The target is a NUDIX domain-containing protein from an unclassified Pararhizobium.

Target sequence: MKLTRRQKFMQTAFLTVSRFSRGMTMGVRALVVDDSQKVLLVRHTYVNGWYFPGGAIDPGEHAFAAVERELSEEAGIGLTGPPRLLSVFQNAHASVRDHVVLFHCPDWTQKRAPDVPNREIAELGFFAQDDLPADISPGTTRRLEEWRSQIDVLPVW

The starting design is a 69-residue minibinder with two helices.

Starting sequence: SFKWTADSLKYLRRQFKKMGKGFIKEVKDDIAENGDEDGDQKLQEAEEELAEMEKIFDAYLIELVKASQ

The site includes a target helix that runs from basic residues (Arg5, Arg6, Lys8) into a largely hydrophobic face (Phe9, Met10, Ala13, Val17, Phe20). It also takes in a charged region around the target's Arg29, Asp58, Glu70 and Glu74, and loops bearing Tyr46, Ala94 and Glu120.

All structures and binding changes here are computed, not measured in the lab. Each mutant is made from and compared with the template, the best design so far, and every substitution is in the binder.

## Mutant 1

Q: Binder Asp7 forms a salt bridge with target Arg29, Asp29 has no steady contact, and Phe57 rests on target Ala13, Phe14 and Val17. Together, Asp7→Ser, Asp29→Glu and Phe57→Tyr would impair recognition. True?

A: Not true; predicted recognition stays steady, and the template is kept. Ser7 gives up the salt bridge but hydrogen-bonds to the backbone of target Ala56. Tyr57 keeps the packing and adds a hydrogen bond to the backbone of target Ala13. Gains and losses may cancel.

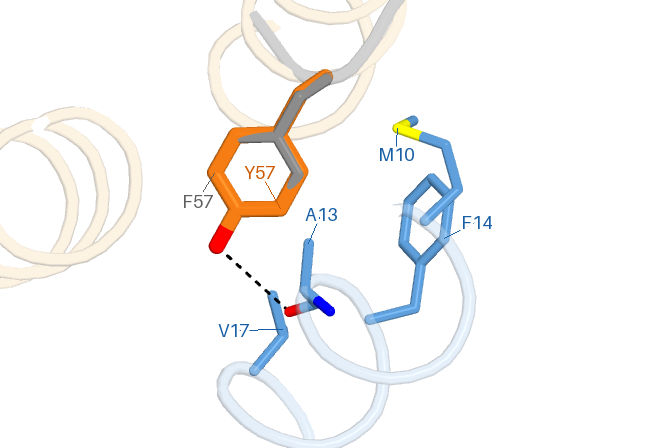
Phe57→Tyr, with the old side chain in gray, the new one in orange, and target Met10, Ala13, Phe14 and Val17 in blue. In every panel, a dashed line is a polar contact in that particular model; some don't hold up in repeat predictions, and the text doesn't count them.

## Mutant 2

Q: Binder Leu9 lies against target Tyr46. Could Leu9→Arg boost binding?

A: Yes, it is predicted to, and this mutant becomes the template. Arg9 keeps the Tyr46 contact and forms a salt bridge with target Glu120. Arginine's long stem can pack much as leucine does, and the new charge pair probably outweighs repulsion from nearby target Arg119.

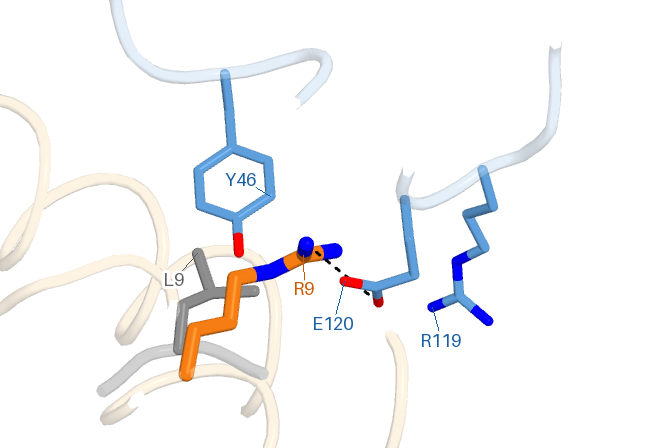
Leu9→Arg beside target Tyr46, Arg119 and Glu120.

## Mutant 3

Q: Binder Arg9 engages target Tyr46 and Glu120. How would binding shift with Arg9→Pro?

A: It is expected to weaken sharply, so Arg9 stays. The binder can no longer be placed reliably on the target. Proline lacks a backbone amide hydrogen and probably disrupts the first helix, besides removing the charge.

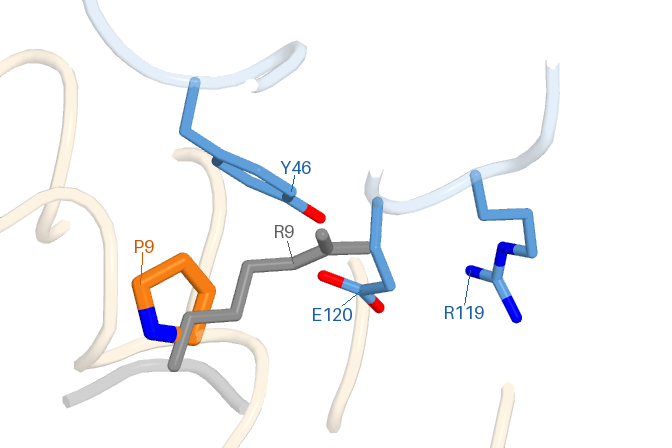
Arg9→Pro with target Tyr46, Arg119 and Glu120.

## Mutant 4

Q: Binder Glu54 only grazes target Arg119. Does Glu54→Met strengthen binding?

A: No, modelled binding gets weaker, and Glu54 is kept. Met54 brushes target Phe9, while binder Phe16 shifts from target Phe9 and Met10 to Val17. The extra hydrophobic side chain may unsettle the neighbouring packing.

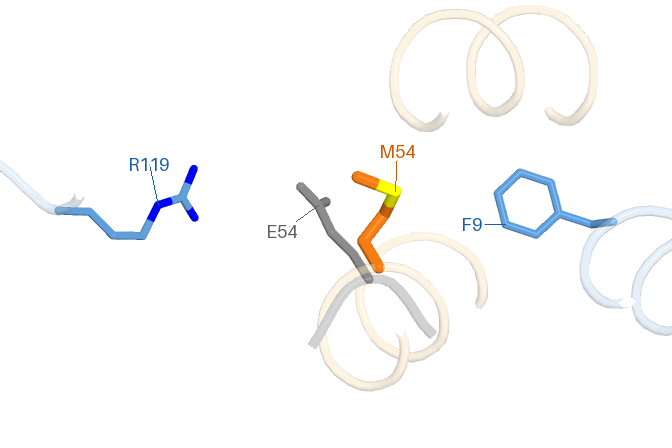
Glu54→Met with target Phe9 and Arg119.

## Mutant 5

Q: Binder Ser1 skims the target's Ala94 loop, and Ala6 touches target His44 and Tyr46. Met53 meets target Arg6, Phe9 and Met10, and Tyr60 meets target Phe14 and Val17. In your view, do Ser1→Asp, Ala6→Val, Met53→Asp and Tyr60→Arg make the binder stick better?

A: Yes, predicted binding improves, and all four enter the template. Val6 also reaches target Val47, and Asp53 forms a salt bridge with target Arg6. Asp1 remains peripheral, and Arg60 keeps only target Phe14. Fuller packing and the new charge pair are plausible causes, but their effects cannot be separated.

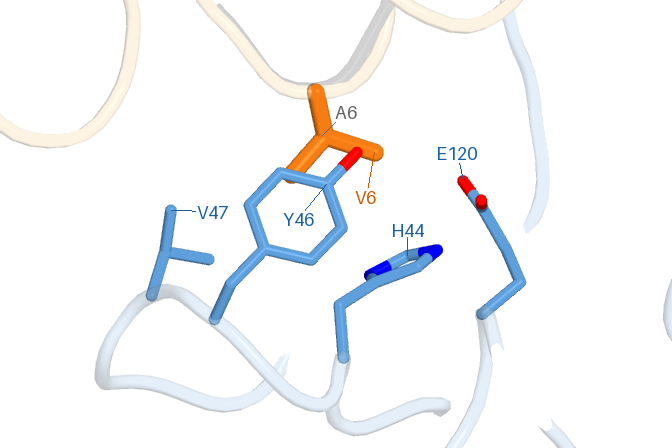
Ala6→Val near target His44, Tyr46, Val47 and Glu120.

## Mutant 6

Q: Binder Tyr11 nestles against target Phe20 and Ala56 through Pro59, Asp53 pairs with target Arg6, and Gln69 touches target Val47. A mutant with Tyr11→Phe, Asp53→Leu and Gln69→Ile binds about as well as the template. True or false?

A: False; it is predicted to bind far worse and is dropped. Phe11 loses target Ile57, Leu53 cannot form the salt bridge, and Ile69 stays on target Val47. The missing hydroxyl, the missing charge or both may be responsible.

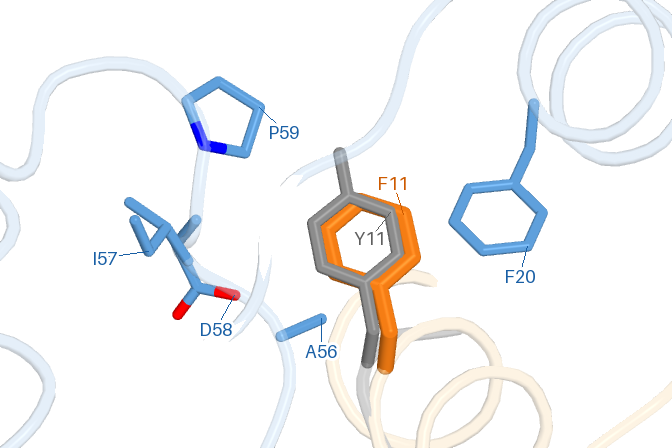
Tyr11→Phe among target Phe20, Ala56, Ile57, Asp58 and Pro59.

## Mutant 7

Q: Binder Glu49 forms a salt bridge with target Arg6. Glu49→Asp would impair recognition. True?

A: Not true; computed recognition holds steady, and the template is unchanged. The shorter acid still reaches Arg6, which probably explains the tolerance, although binder Lys18 loses its bridge to target Asp58.

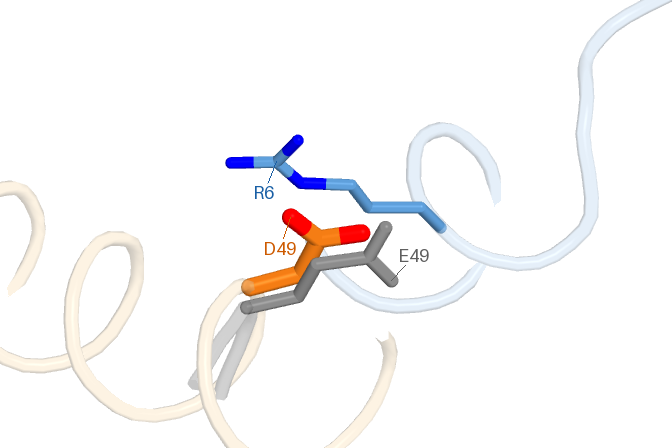
Glu49→Asp beside target Arg6.

## Mutant 8

Q: In the current template, Glu54 has no lasting target contact. Could Glu54→Ile boost binding?

A: No, predicted binding falls steeply, and Glu54 stays. Ile54 has no steady contact either, so direct contacts do not explain the drop. Elsewhere, binder Phe2, Trp4 and Leu12 lose some packing. Since methionine also fares worse here, the acid may indirectly support the binder's shape or placement.

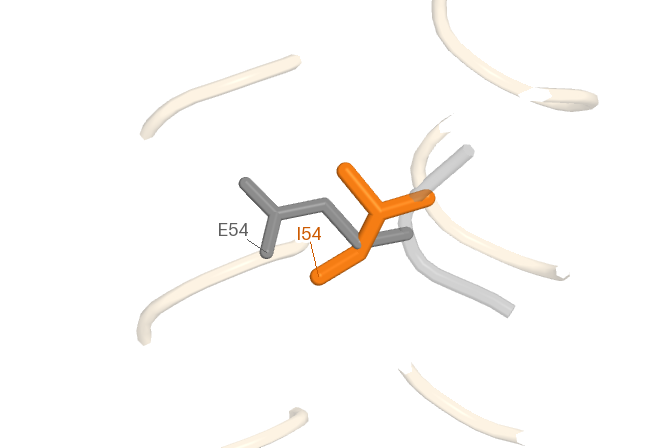
Glu54→Ile, with no target residue close enough to draw.

## Mutant 9

Q: Binder Lys3 shares a backbone hydrogen bond with target Ala94, Arg9 engages target Tyr46 and Glu120, and Glu49 pairs with target Arg6. Lys10 bridges target Glu70 and Glu74 and bonds to the Gly54 backbone. How would binding shift with Lys3→His, Arg9→Leu, Lys10→Ala and Glu49→Asp?

A: It is predicted to weaken greatly, so none is kept. His3 loses the backbone bond, Leu9 retains only packing on target Tyr46, and Ala10 loses all of lysine's polar contacts. Glu49→Asp is tolerated alone, so the other three are the suspects, especially the two that strip positive partners from the target's acids.

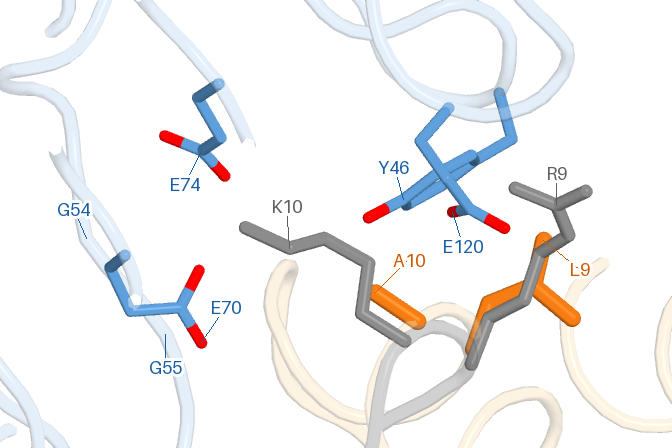
Lys10→Ala and Arg9→Leu with target Tyr46, Gly54, Glu70, Glu74 and Glu120.

## Mutant 10

Q: Binder Ser8 sits against target Phe20, Phe57 covers target Ala13, Phe14 and Val17, and the binder's Asp58 just reaches target Arg119. Do Ser8→Met, Phe57→Trp and Asp58→Gln strengthen binding?

A: No, modelled binding gets far weaker, and the template stands. No trustworthy bound arrangement emerges, so the new contacts are unknown. The bulkier Met8 and Trp57 might crowd the target helix.

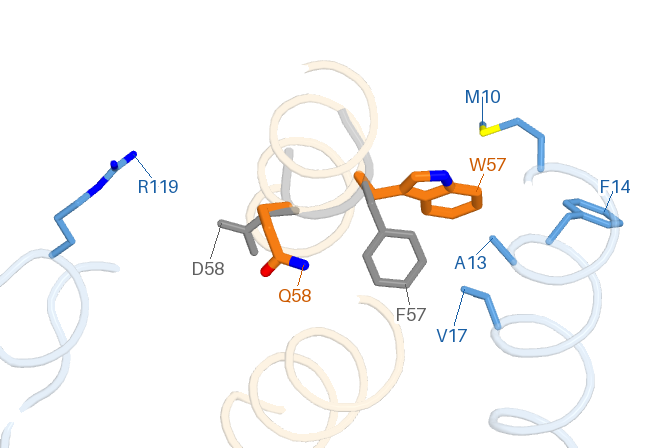
Phe57→Trp and Asp58→Gln with target Met10, Ala13, Phe14, Val17 and Arg119.

## Mutant 11

Q: Binder Trp4 touches target Val17 and Ser21, and Leu12 touches target Thr16, Val17 and Phe20. Met19 lies on target Phe9, Thr12 and Ala13, and Val27 on target Arg5. Would you say Trp4→Phe, Leu12→Gln, Met19→Leu and Val27→Ile make the binder stick better?

A: No, they make predicted binding much worse and are discarded. Leu19 and Ile27 keep the same partners, but Phe4 loses target Ser21. Gln12 bonds to the backbone of target Thr16 and leaves Phe20. A polar amide on this hydrophobic face is a plausible cost, though it is not tested alone.

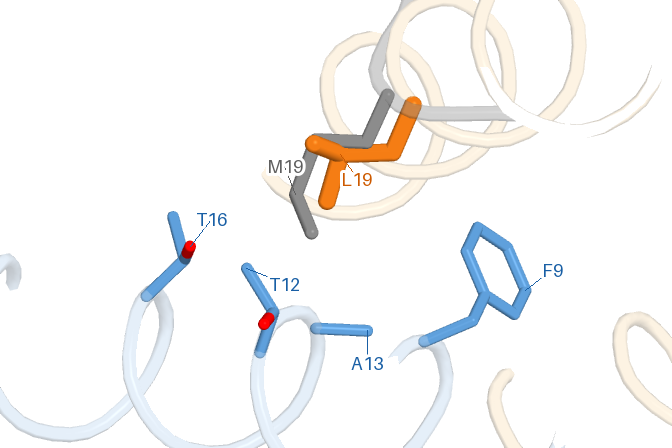
Met19→Leu against target Phe9, Thr12, Ala13 and Thr16.

## Mutant 12

Q: Binder Ala32, in the first helix, makes no steady target contact. The Ala32→Lys mutant and the template bind about equally. True or false?

A: True in the prediction, and Ala32 is kept. Lys32 also finds no target partner, which probably explains why its charge matters little.

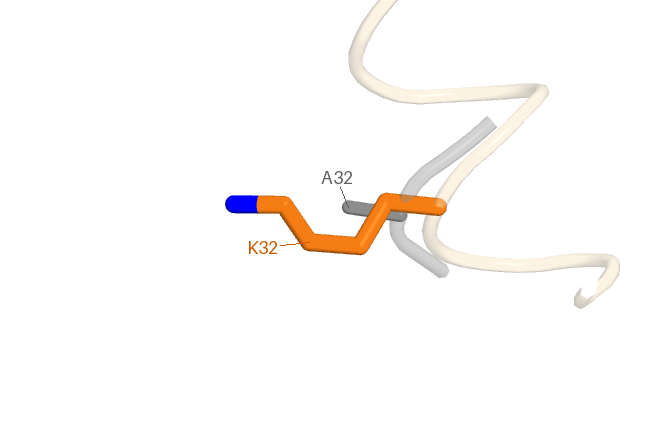
Ala32→Lys, with no target residue near enough to show.

## Mutant 13

Q: Binder Lys18 pairs with target Asp58, Phe23 contacts target Arg5, Arg6 and Phe9, and Phe57 contacts target Ala13, Phe14 and Val17. Lys18→Arg, Phe23→Met and Phe57→Met would impair recognition. True?

A: Not true; recognition is predicted to improve, and all three join the template. Arg18 keeps the salt bridge and adds packing against target Asp58. Met23 lies on target Lys8 and Phe9, and Met57 on target Met10. Binder Phe16 gains target Val17, and binder Glu26 pairs with target Lys8. Flexible methionines may let the helices settle together, though the credit belongs to the set.

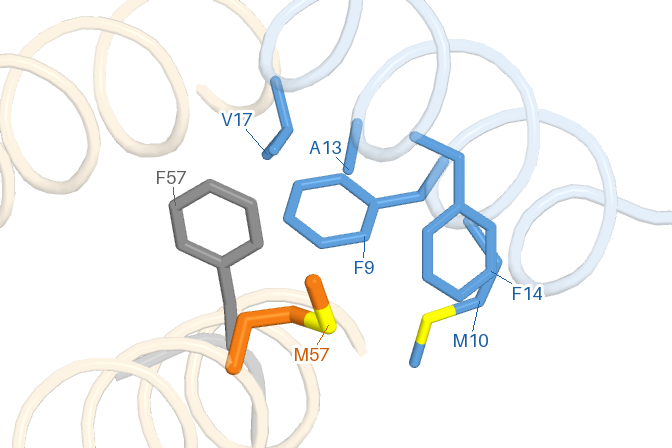
Phe57→Met with target Phe9, Met10, Ala13, Phe14 and Val17.

## Mutant 14

Q: Binder Arg60 now has no stable target contact. Could Arg60→Glu boost binding?

A: No, binding is expected to stay level, so Arg60 remains. Glu60 is equally unengaged, which likely makes the charge reversal harmless.

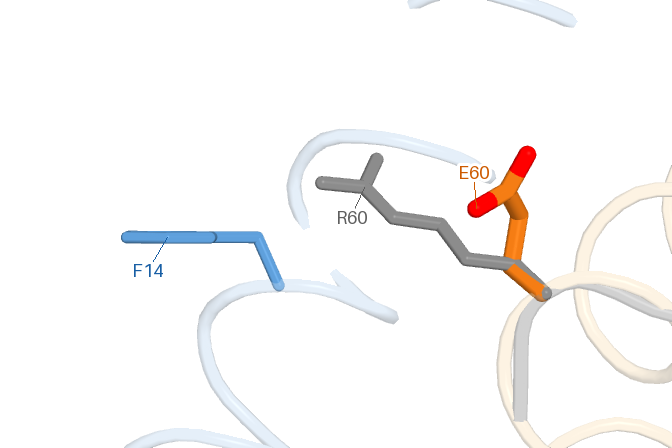
Arg60→Glu near target Phe14.

## Mutant 15

Q: Binder Leu12 fits against target Thr16, Val17 and Phe20. How would binding shift with Leu12→Ile?

A: It would weaken markedly in the model, so Leu12 stays. Ile12 loses target Thr16, binder Phe16 loses target Phe9, and binder Met23 and Glu26 switch from target Lys8 to Arg5. Isoleucine is hydrophobic too, but branches closer to the backbone, so shape appears to matter here.

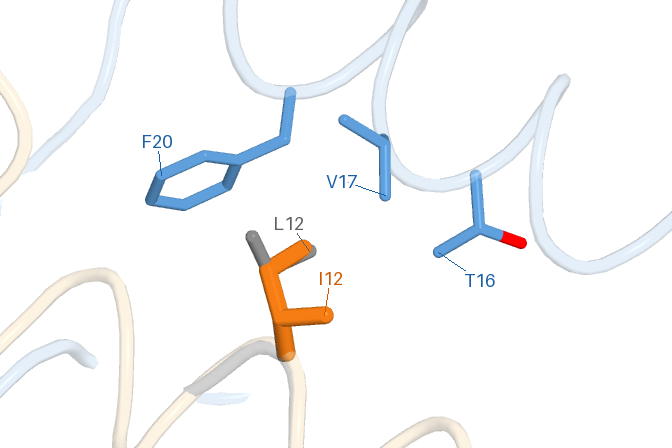
Leu12→Ile against target Thr16, Val17 and Phe20.

## Mutant 16

Q: Binder Asp1 skims the target's Ala94 loop, Asp7 pairs with target Arg29, and Glu26 pairs with target Lys8. Do Asp1→Gln, Asp7→Glu and Glu26→Asp strengthen binding?

A: No, computed binding gets much weaker, and none is carried forward. Gln1 stays peripheral and Glu7 keeps its salt bridge, but Asp26 no longer reaches target Lys8. That loss may contribute, as may fitting a longer acid at position 7.

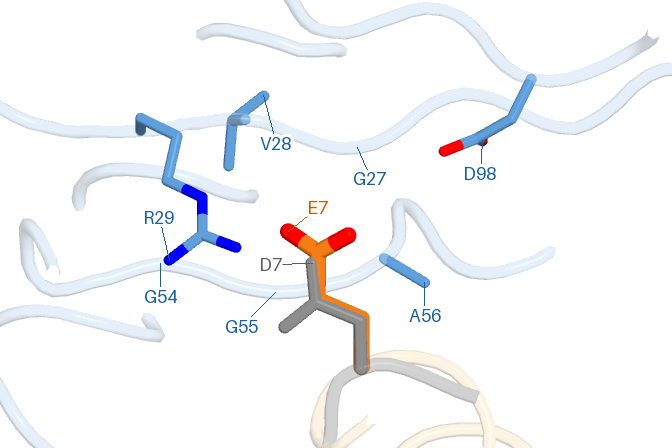
Asp7→Glu near target Arg29, Gly54, Gly55 and Ala56.

## Mutant 17

Q: Binder Asp1 brushes the target's Ala94 loop, and Val6 touches target His44, Tyr46 and Val47. Arg9 bonds to target Tyr46 and Glu120, and Met23 rests on target Lys8 and Phe9. Do you think Asp1→Ser, Val6→Ala, Arg9→Ile and Met23→Phe make the binder stick better?

A: No, predicted binding is far worse, and the template is retained. Ile9 still touches target Tyr46 but loses the hydrogen bond and salt bridge. Ala6 loses Tyr46, Phe23 trades target Lys8 for Arg5, and Ser1 changes little. Losing arginine probably contributes, given its advantage in mutant 2, but the other substitutions may share the blame.

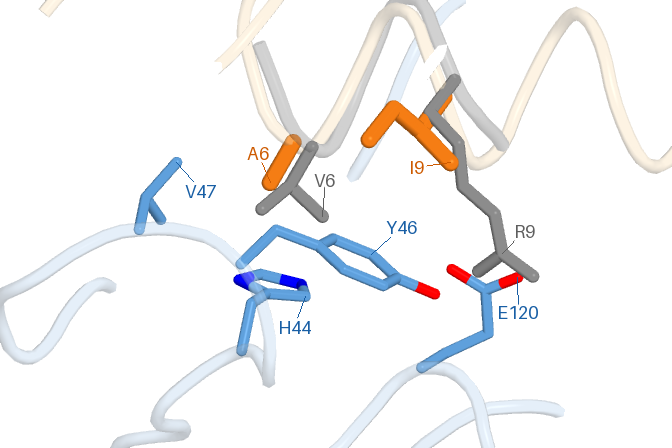
Val6→Ala and Arg9→Ile with target His44, Tyr46, Val47 and Glu120.

## The best design

Mutant 13 is the best overall, with a confidently modelled interface and far better predicted binding than the start. It carries Ser1→Asp, Ala6→Val, Leu9→Arg, Lys18→Arg, Phe23→Met, Met53→Asp, Phe57→Met and Tyr60→Arg.

Final sequence: DFKWTVDSRKYLRRQFKRMGKGMIKEVKDDIAENGDEDGDQKLQEAEEELAEDEKIMDARLIELVKASQ

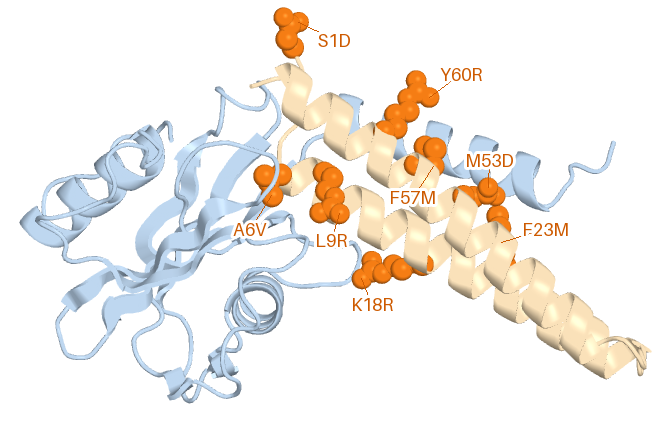
The final complex, with the target pale blue, the binder pale orange and side chains that differ from the start as orange spheres.

## What this target wants

The predictions favor a first helix that offers positive side chains to the target's acids: binder Arg9 to Glu120, Lys10 to Glu70 and Glu74, and Arg14 and Arg18 to Asp58. Of these, only Arg9 is tested alone. The target's basic residues take acids in return, with binder Asp7 facing Arg29, Glu26 facing Lys8, Glu49 facing Arg5 and Asp53 facing Arg6.

On the target's hydrophobic helix, the predictions favor leucine specifically at binder position 12, accompanied by Tyr11, Phe16 and Met19. Methionines at 23 and 57, and Val6 against the target's Tyr46 loop, are supported as parts of combinations. Binder positions 32 and 60 tolerate the charge changes tried, and position 49 accepts either acid.

The predictions argue against proline at binder position 9, isoleucine at 12, and methionine or isoleucine in place of Glu54. They also disfavor combinations that remove the positive charges at 9 and 10, put a polar residue at 12, or add bulk at both 8 and 57.